# Editing an antibody Fv against a GIY-YIG nuclease family protein

Target, from a Patescibacteria bacterium: MYFVYLLKLVNRKIYTGSTPDIKHRIKEHKLGKCKATKDFRPVKLIWCCIFPKRLQARRFENYLKTGSGQAFRNKRLICN

Starting Fv: VH: EVQLVESGGGLVQPGGSLRLSCATSGYSINDGLAHWMRQAPGKGLEWVAGIDLDDDDISYADSVKGRFTISVDKSKNTLYLQMNSLRAEDTAVYYCARIIVRKYGGKEKVSFVWGQGTLVTVSS VL: DIQMTQSPSSLSASVGDRVTITCRASQDVYGNLNWYQQKPGKAPKLLIYYADKLQSGVPSRFSGSGSGTDYTLTISSLQPEDFATYYCQQYDWTTSTFGAGTKVEIK

Here is the predicted structure of the unmutated complex.
């Protein structure tokens, strides 16, 4: 099982990632071990989903990083 | 330069109400995290309330929960603390504080900004 | 709720001394910890953020260290202007907790 997740950062940006182990990965972000997020801690897990295959998770992660994917996430995945 | 200016402090009787304001200049109140802190005379710093300005997620210290309300008026670039059912132990200097993000040389850095405080005195 | 236990509550030291102040959190705070200096009648001044990063304009004699639940502020060579009260602060999104403070007095 592979997770795709969204983290809210203090700079208002949303970080998109994928991982087989969501608890371990979020802990790494919190510990400042992740270059993309370490300078904008604390971090907040705001959404995730699960795929049975790694390639499915990677494809969705990559989609969410595109312009259309960001529009989709803002309208459908993040309830503000 | 980002500045936070608190106002609305004063003398009030126990059981009374008071609204504090924190006007922000040099930065939008549309994002980031904002807090109210206080310091009773001769005592240490105490966190009072915090708000996520993007989604209105709010937390309160147990000592003020149910009595104080944090809010924001984005059109006035101002953070508020409505204080009801005031007690003598609420006597303190109240500070607003912001966690903001500014660019330095194309890189974003987090800044922690405090106001200079406003005195609230609750006494008979 | 996270509790911050700061020690000592006060200390006296001479100019030039190495001063160490500690904070212990009731649970892991992941280095989301600030150190402040406060002089009477003034708002707190940020010294250290993310446990070990020196704020711009703060003298290099100030340093921070620690991880997990245990954090330390060090002043390597105490100066007369360092007479103040020092606070640690943990923060986690919309919540925060301060230590009780350490008053540093110059002998």
């Amino acid at each position: 099982m592979y997770f795709v997740y969204l983290l809210k950062l203090v700079n208002r940006k949303i970080y998109t990632g994928s991982t087989p182990d969501i608890k371990h990965r979020i802990k790494e972000h919190k510990l400042g071990k992740c270059k993309a997020t370490k300078d904008f801690r604390p971090v907040k897990l705001i959404w995730c989903c699960i795929f049975p295959k790694r390639l499915q998770a990677r494809r969705f992660e990559n989609y969410l990083k595109t312009g259309s994917g960001q529009a989709f996430r803002n309208k459908r995945l993040i309830c503000n | 330069e980002v500045q936070l200016v608190e106002s609305g402090g004063g003398l009030v009787q126990p059981g009374g109400s008071l609204r504090l304001s924190c006007a922000t200049s040099g930065y939008s109140i549309n994002d980031g995290l904002a807090h109210w802190m206080r310091q009773a005379p001769g005592k240490g710093l105490e966190w009072v309330a915090g708000i996520d300005l993007d989604d209105d997620d709010i937390s309160y210290a147990d000592s003020v929960k149910g009595r104080f309300t944090i809010s924001v008026d984005k059109s006035k670039n101002t953070l508020y603390l409505q204080m009801n059912s005031l007690r003598a132990e609420d006597t303190a200097v109240y500070y607003c504080a912001r966690i903001i993000v500014r660019k330095y040389g194309g890189k974003e850095k987090v800044s922690f900004v405090w106001g200079q405080g406003t005195l609230v005195t609750v006494s008979s | 709720d996270i509790q911050m236990t700061q020690s000592p509550s006060s200390l006296s030291a001479s100019v030039g001394d190495r001063v160490t102040i500690t904070c212990r959190a009731s649970q892991d705070v992941y280095g989301n910890l600030n150190w402040y200096q406060q002089k009477p009648g003034k708002a707190p001044k940020l010294l250290i953020y993310y446990a070990d990063k020196l704020q711009s304009g703060v003298p290099s004699r100030f340093s921070g260290s620690g991880s997990g639940t245990d954090y330390t502020l060090t002043i390597s060579s105490l100066q007369p202007e360092d007479f103040a009260t020092y606070y640690c602060q943990q923060y986690d999104w919309t919540t925060s907790t301060f230590g009780a403070g350490t008053k540093v007095e110059i002998k």

All structures and binding effects described here were computed by a predictive model, not measured at the bench. Numbering is sequential along each chain. Binder residues are marked heavy or light, and unmarked residues belong to the target.

The site comprised two neighboring stretches of strand and loop, K8 to R12 and K38 to K44, along with helical K27, K30 and L31 and the terminal N80. It was rich in basic side chains, with nonpolar surface at V10, F40 and P42. Each variant was built on and compared with the incumbent, the best design up to that point.

## Heavy V101Y/light D92T

Heavy V101, in CDR-H3, lay against V10 and N11, while light D92, in CDR-L3, grazed P42. The variant was predicted to bind less tightly than the starting design, which remained the incumbent.

The tyrosine kept N11 but left V10, which heavy I99 and heavy V110 picked up. The threonine still grazed P42. A bulky ring may have fitted poorly beside V10, though neither edit was tested alone.

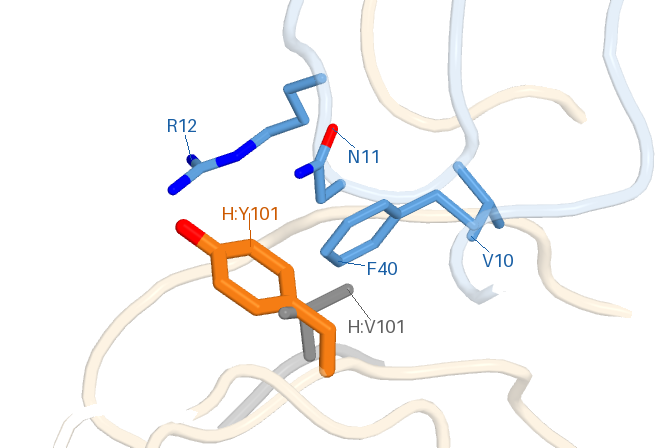
Heavy V101Y near V10, N11, R12 and F40, with the old side chain gray, the new one orange and target residues blue. Only one of the repeated predictions is pictured each time, with dashes for its possible hydrogen bonds; the text follows the consensus of the predictions, so the two can differ.

## Heavy D57E

Heavy D57, in CDR-H2, formed a salt bridge with K44. Lengthening it to glutamate was roughly neutral for predicted binding, and the edit was not kept.

The bridge persisted, and light N32 settled against P42. The flexible lysine could probably accommodate either acid.

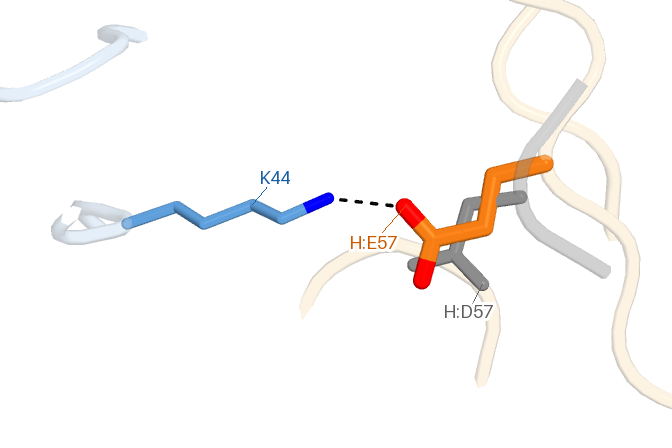
Heavy D57E beside target K44.

## Light Y30D/light Y50E

Light Y30, in CDR-L1, covered K27, K30 and L31. Light Y50, in CDR-L2, rested on D39 and R41 and hydrogen-bonded to the R41 backbone. Modelling the pair suggested far poorer binding, and the incumbent stood.

The variant could not be placed reliably on the target, so its contacts were unknown. Despite the basic surroundings, two acids apparently could not replace the broad surfaces of two tyrosines.

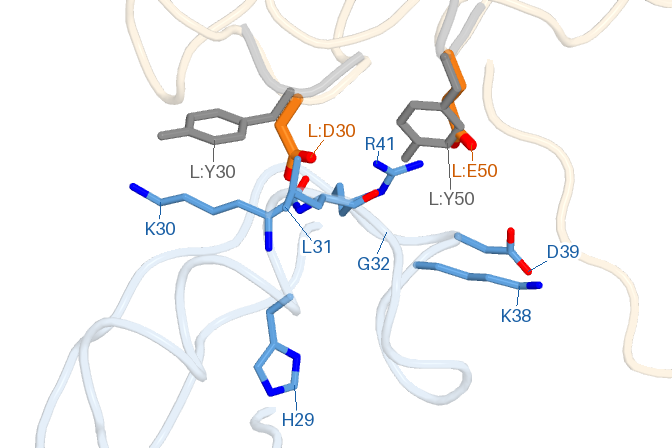
Light Y30D/light Y50E overlaid on the earlier design's pose, near K30, L31, D39 and R41.

## Light W93L

Light W93, in CDR-L3, spanned both central stretches, touching K8, L9, V10, P42, V43 and K44. In the prediction, the leucine variant engaged the target less strongly than the incumbent did, and it was dropped.

Leucine reached only P42 and K44. Hydrophobicity alone seemed insufficient, since the wide indole ring was probably needed to cover both stretches at once.

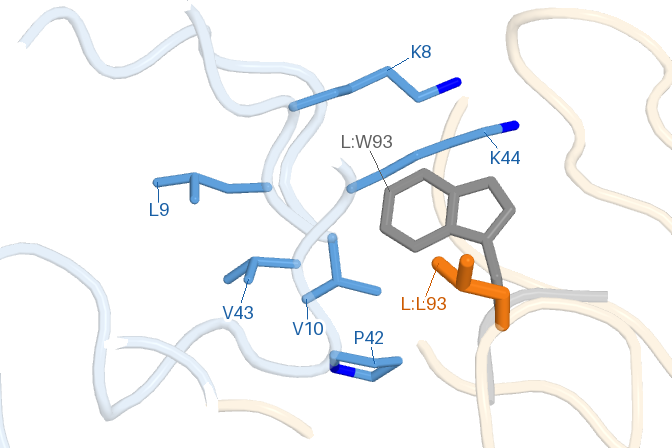
Light W93L among K8, L9, V10, P42, V43 and K44.

## Heavy D52F

Heavy D52, in CDR-H2, made a salt bridge with K8. The computed effect of phenylalanine on binding was about neutral, leaving the incumbent in place.

The ring lay against K8, V10 and R12. Heavy L33 gained V10 and P42, and heavy I99 gained V10. In exchange, the original bridge disappeared, as did the one from heavy D55 to K44 and the packing of heavy D54 on K8 and heavy V110 on F40. Gains and losses plausibly cancelled.

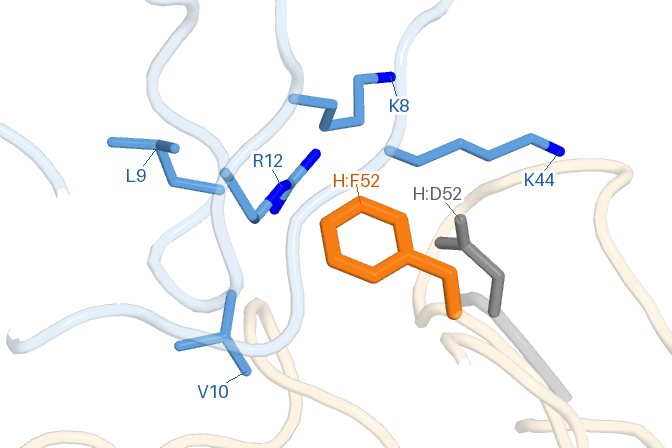
Heavy D52F with K8, L9, V10, R12 and K44.

## Heavy V101L/light D92R

Heavy V101 contacted V10 and N11, and light D92 sat at the edge of P42. This variant was predicted to bind far less tightly than the incumbent and was discarded.

No dependable arrangement of the complex emerged, so contacts could not explain the loss. Swapping an acid for arginine near a basic surface may have caused repulsion, but a poor leucine fit could not be excluded.

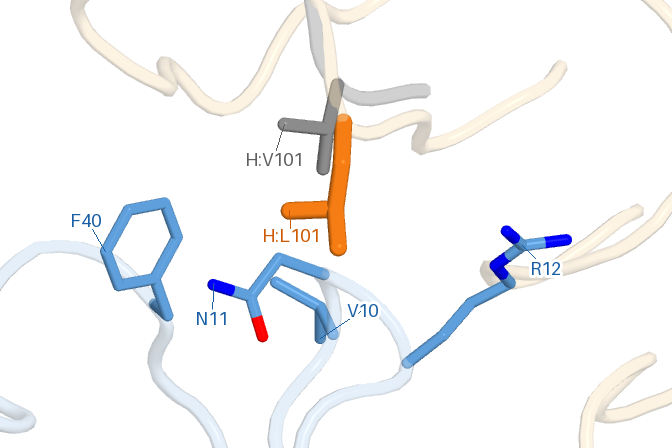
Heavy V101L superimposed on the earlier design's pose, near V10, N11, R12 and F40.

## Light Y30K

Light Y30 lay across the helix at K27, K30 and L31. Lysine was unfavorable for predicted binding, so the tyrosine stayed.

The new residue retained K30 and L31 and made a backbone hydrogen bond to R41, but lost K27. A slender cation probably suited this lysine-bearing helix less well than a flat, uncharged ring.

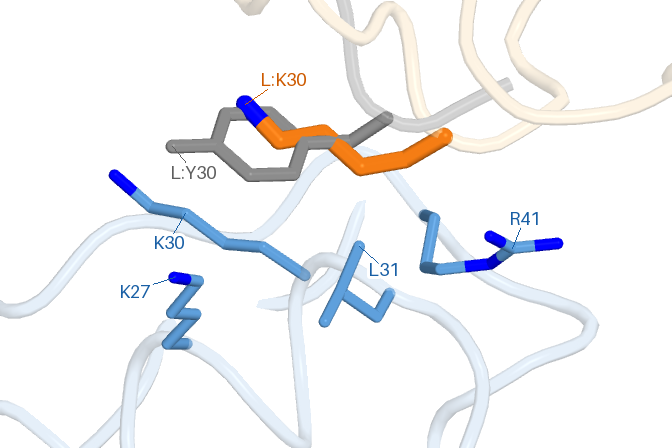
Light Y30K with K27, K30, L31 and R41.

## Heavy D57M

Heavy D57 paired its charge with K44. Modelling methionine there suggested essentially unchanged binding, and the aspartate was retained.

Methionine only brushed K44. Together with the glutamate result, this implied that the bridge contributed little, perhaps because water competed for both charges.

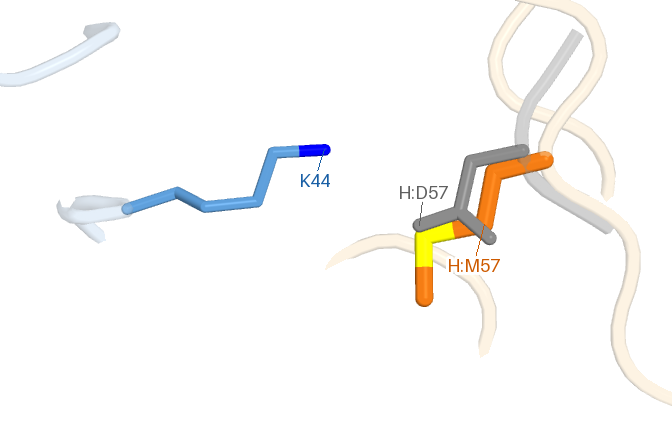
Heavy D57M beside target K44.

## Heavy I99L

Heavy I99, in CDR-H3, had no consistent contact with the target. The leucine variant was predicted to engage the target more strongly than the incumbent did, and it became the new incumbent.

Leucine packed against V10, as did heavy V110. Because the two isomers differ in branching rather than size, the gain probably came from a better shape match to this nonpolar spot.

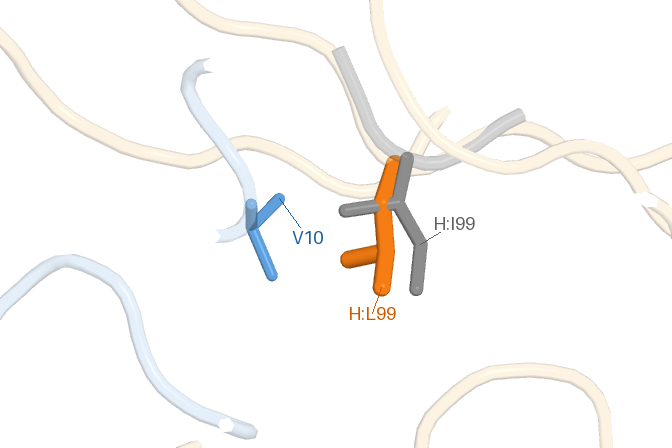
Heavy I99L beside target V10.

## Light N32L

Light N32, in CDR-L1, made only glancing contact with R41 and P42. The effect of leucine on predicted binding was positive, and the edit joined heavy I99L in the incumbent.

Leucine rested against both residues. A nonpolar side chain likely complemented the proline ring and the arginine's aliphatic stem better than a polar amide had.

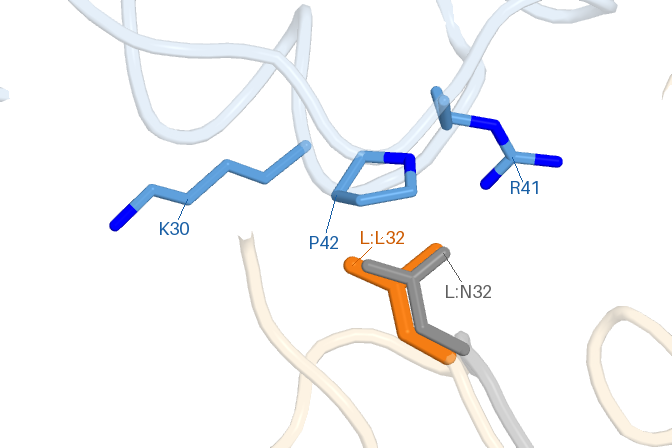
Light N32L with K30, R41 and P42.

## Heavy D31H/light Y30S

Heavy D31, in CDR-H1, lay against R12 and formed a salt bridge with it, while light Y30 covered K27, K30 and L31. The modelled complex was far less tightly bound than the incumbent's, and neither edit was kept.

Histidine touched R12 without the bridge, serine lost K27, and heavy V101 lost a contact with F40. New salt bridges from light D28 to K27 and light D92 to K30 evidently did not compensate. Either edit, or both, could have driven the decline.

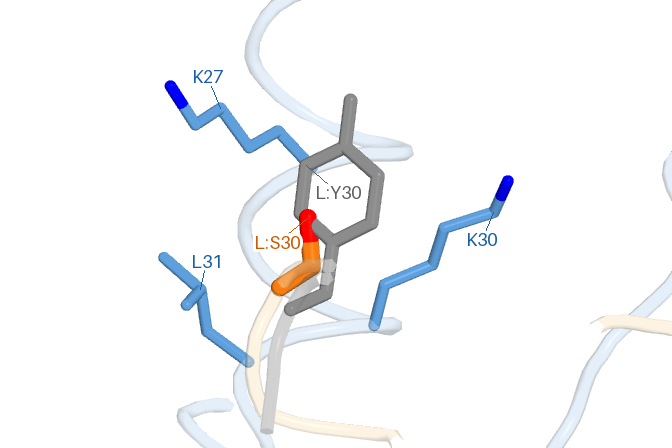
Light Y30S with K27, K30 and L31.

## Heavy E108H/light S96W

Heavy E108, in CDR-H3, leaned on F40, whereas light S96, in CDR-L3, had no lasting target contact. The pair was favorable for predicted binding, and both edits entered the incumbent.

Histidine stayed on F40, and the tryptophan likewise found no steady partner where the serine had had none. Heavy G32 gained a backbone-to-backbone hydrogen bond with V10, while heavy V110 left V10 and F40. These contacts did not clearly explain the gain. Histidine may have suited the phenyl ring, or tryptophan may have braced the loops indirectly.

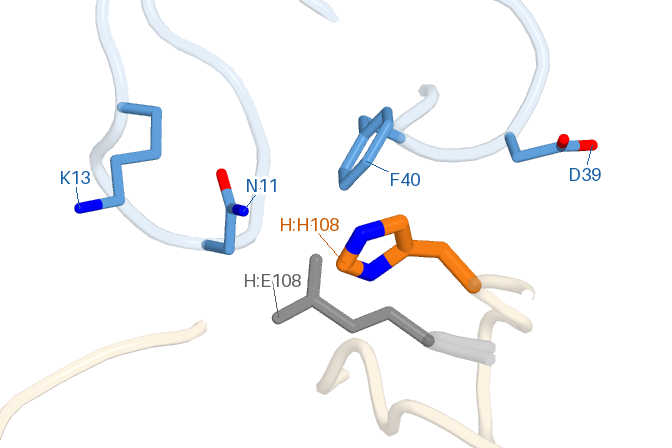
Heavy E108H with N11, K13, D39 and F40.

## Heavy I100P/light Y50S

Heavy I100, in CDR-H3, skimmed V10, and light Y50 lay on R41 and hydrogen-bonded to its backbone. The calculation suggested much poorer binding for the variant, which was set aside.

Proline made no stable contact, and serine lost the hydrogen bond and scarcely reached R41. Heavy L99 lost a contact with P42, heavy L33 gained V10, and heavy K74 approached the like-charged R12. Both the missing ring and a proline-distorted loop were plausible causes.

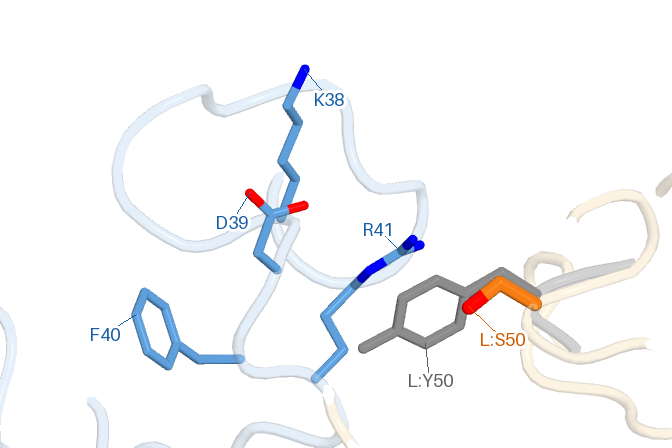
Light Y50S with K38, D39, F40 and R41.

## Heavy V101M/light Y50E

In the incumbent, heavy V101 touched V10 and F40, and light Y50 held R41. The variant was computed to engage the target less strongly and was not carried forward.

Methionine kept only F40, and glutamate traded the tyrosine's contacts for a salt bridge with R41. V10 gained heavy L33 but lost heavy L99 and the hydrogen bond from heavy G32. Disruption around V10, loss of the tyrosine, or both probably outweighed the new charge pair.

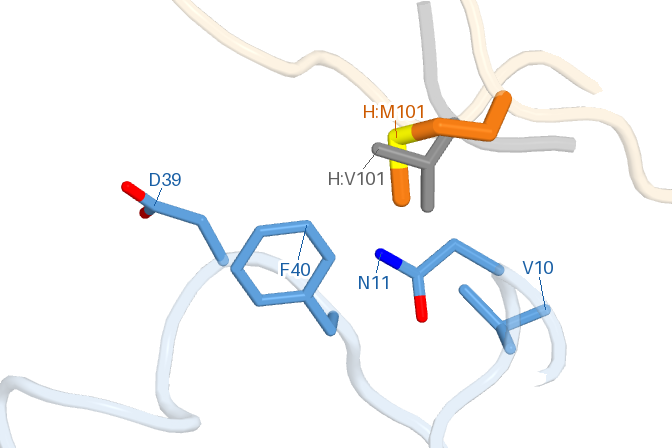
Heavy V101M with V10, N11, D39 and F40.

## Light Y91N

Light Y91, in CDR-L3, sat against P42. The predicted effect of asparagine on binding was negative, and the incumbent was unchanged.

The shorter amide hardly reached P42. Aromatic rings often pack well against proline, and losing that surface was the likely cost.

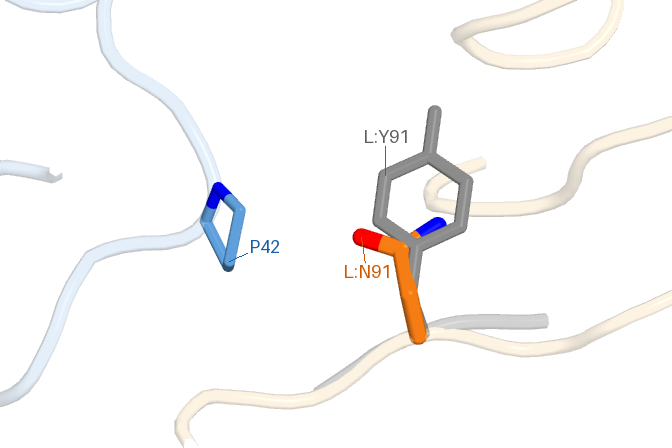
Light Y91N beside target P42.

## The resulting design

The best design carried heavy I99L/heavy E108H/light N32L/light S96W. It was predicted to bind far better than the start, with a confidently modelled interface.

Final Fv: VH: EVQLVESGGGLVQPGGSLRLSCATSGYSINDGLAHWMRQAPGKGLEWVAGIDLDDDDISYADSVKGRFTISVDKSKNTLYLQMNSLRAEDTAVYYCARLIVRKYGGKHKVSFVWGQGTLVTVSS VL: DIQMTQSPSSLSASVGDRVTITCRASQDVYGLLNWYQQKPGKAPKLLIYYADKLQSGVPSRFSGSGSGTDYTLTISSLQPEDFATYYCQQYDWTTWTFGAGTKVEIK

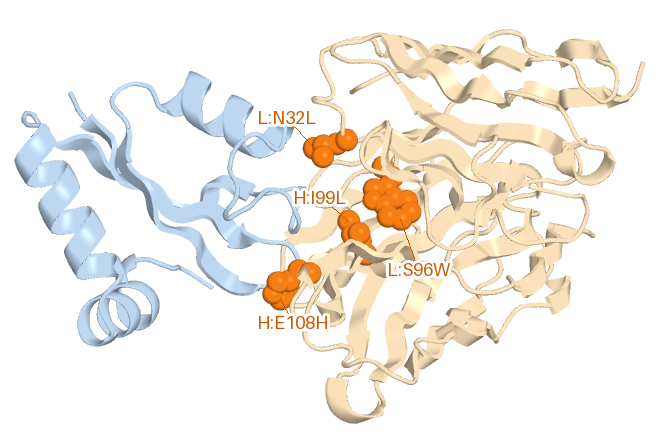
The whole final complex, with the target pale blue, the binder pale orange and side chains that differ from the start as orange spheres.

## What this target wanted

The predictions favored well-fitted aliphatic side chains around V10 and P42, with leucine at heavy 99 and light 32. Valine remained at heavy 101, although its larger replacements were tested only alongside other edits. Histidine at heavy 108, on F40, and tryptophan at light 96 were supported only as a pair.

They also favored light-chain aromatics: light W93 across both central stretches, light Y91 on P42, light Y30 on the helix and, from paired edits only, light Y50 on R41. Heavy-chain acids met the basic residues, with heavy D31 on R12 and heavy D52, D54 and D55 on K8. However, heavy D52 could be exchanged for phenylalanine, and heavy D57, on K44, for methionine, with little predicted change.

The changes to avoid, by these predictions, were replacing the interface aromatics with smaller or charged residues and, less certainly, placing proline at heavy 100 or arginine at light 92. Although the site was basic, no variant that gave up an aromatic ring for an acid improved predicted binding.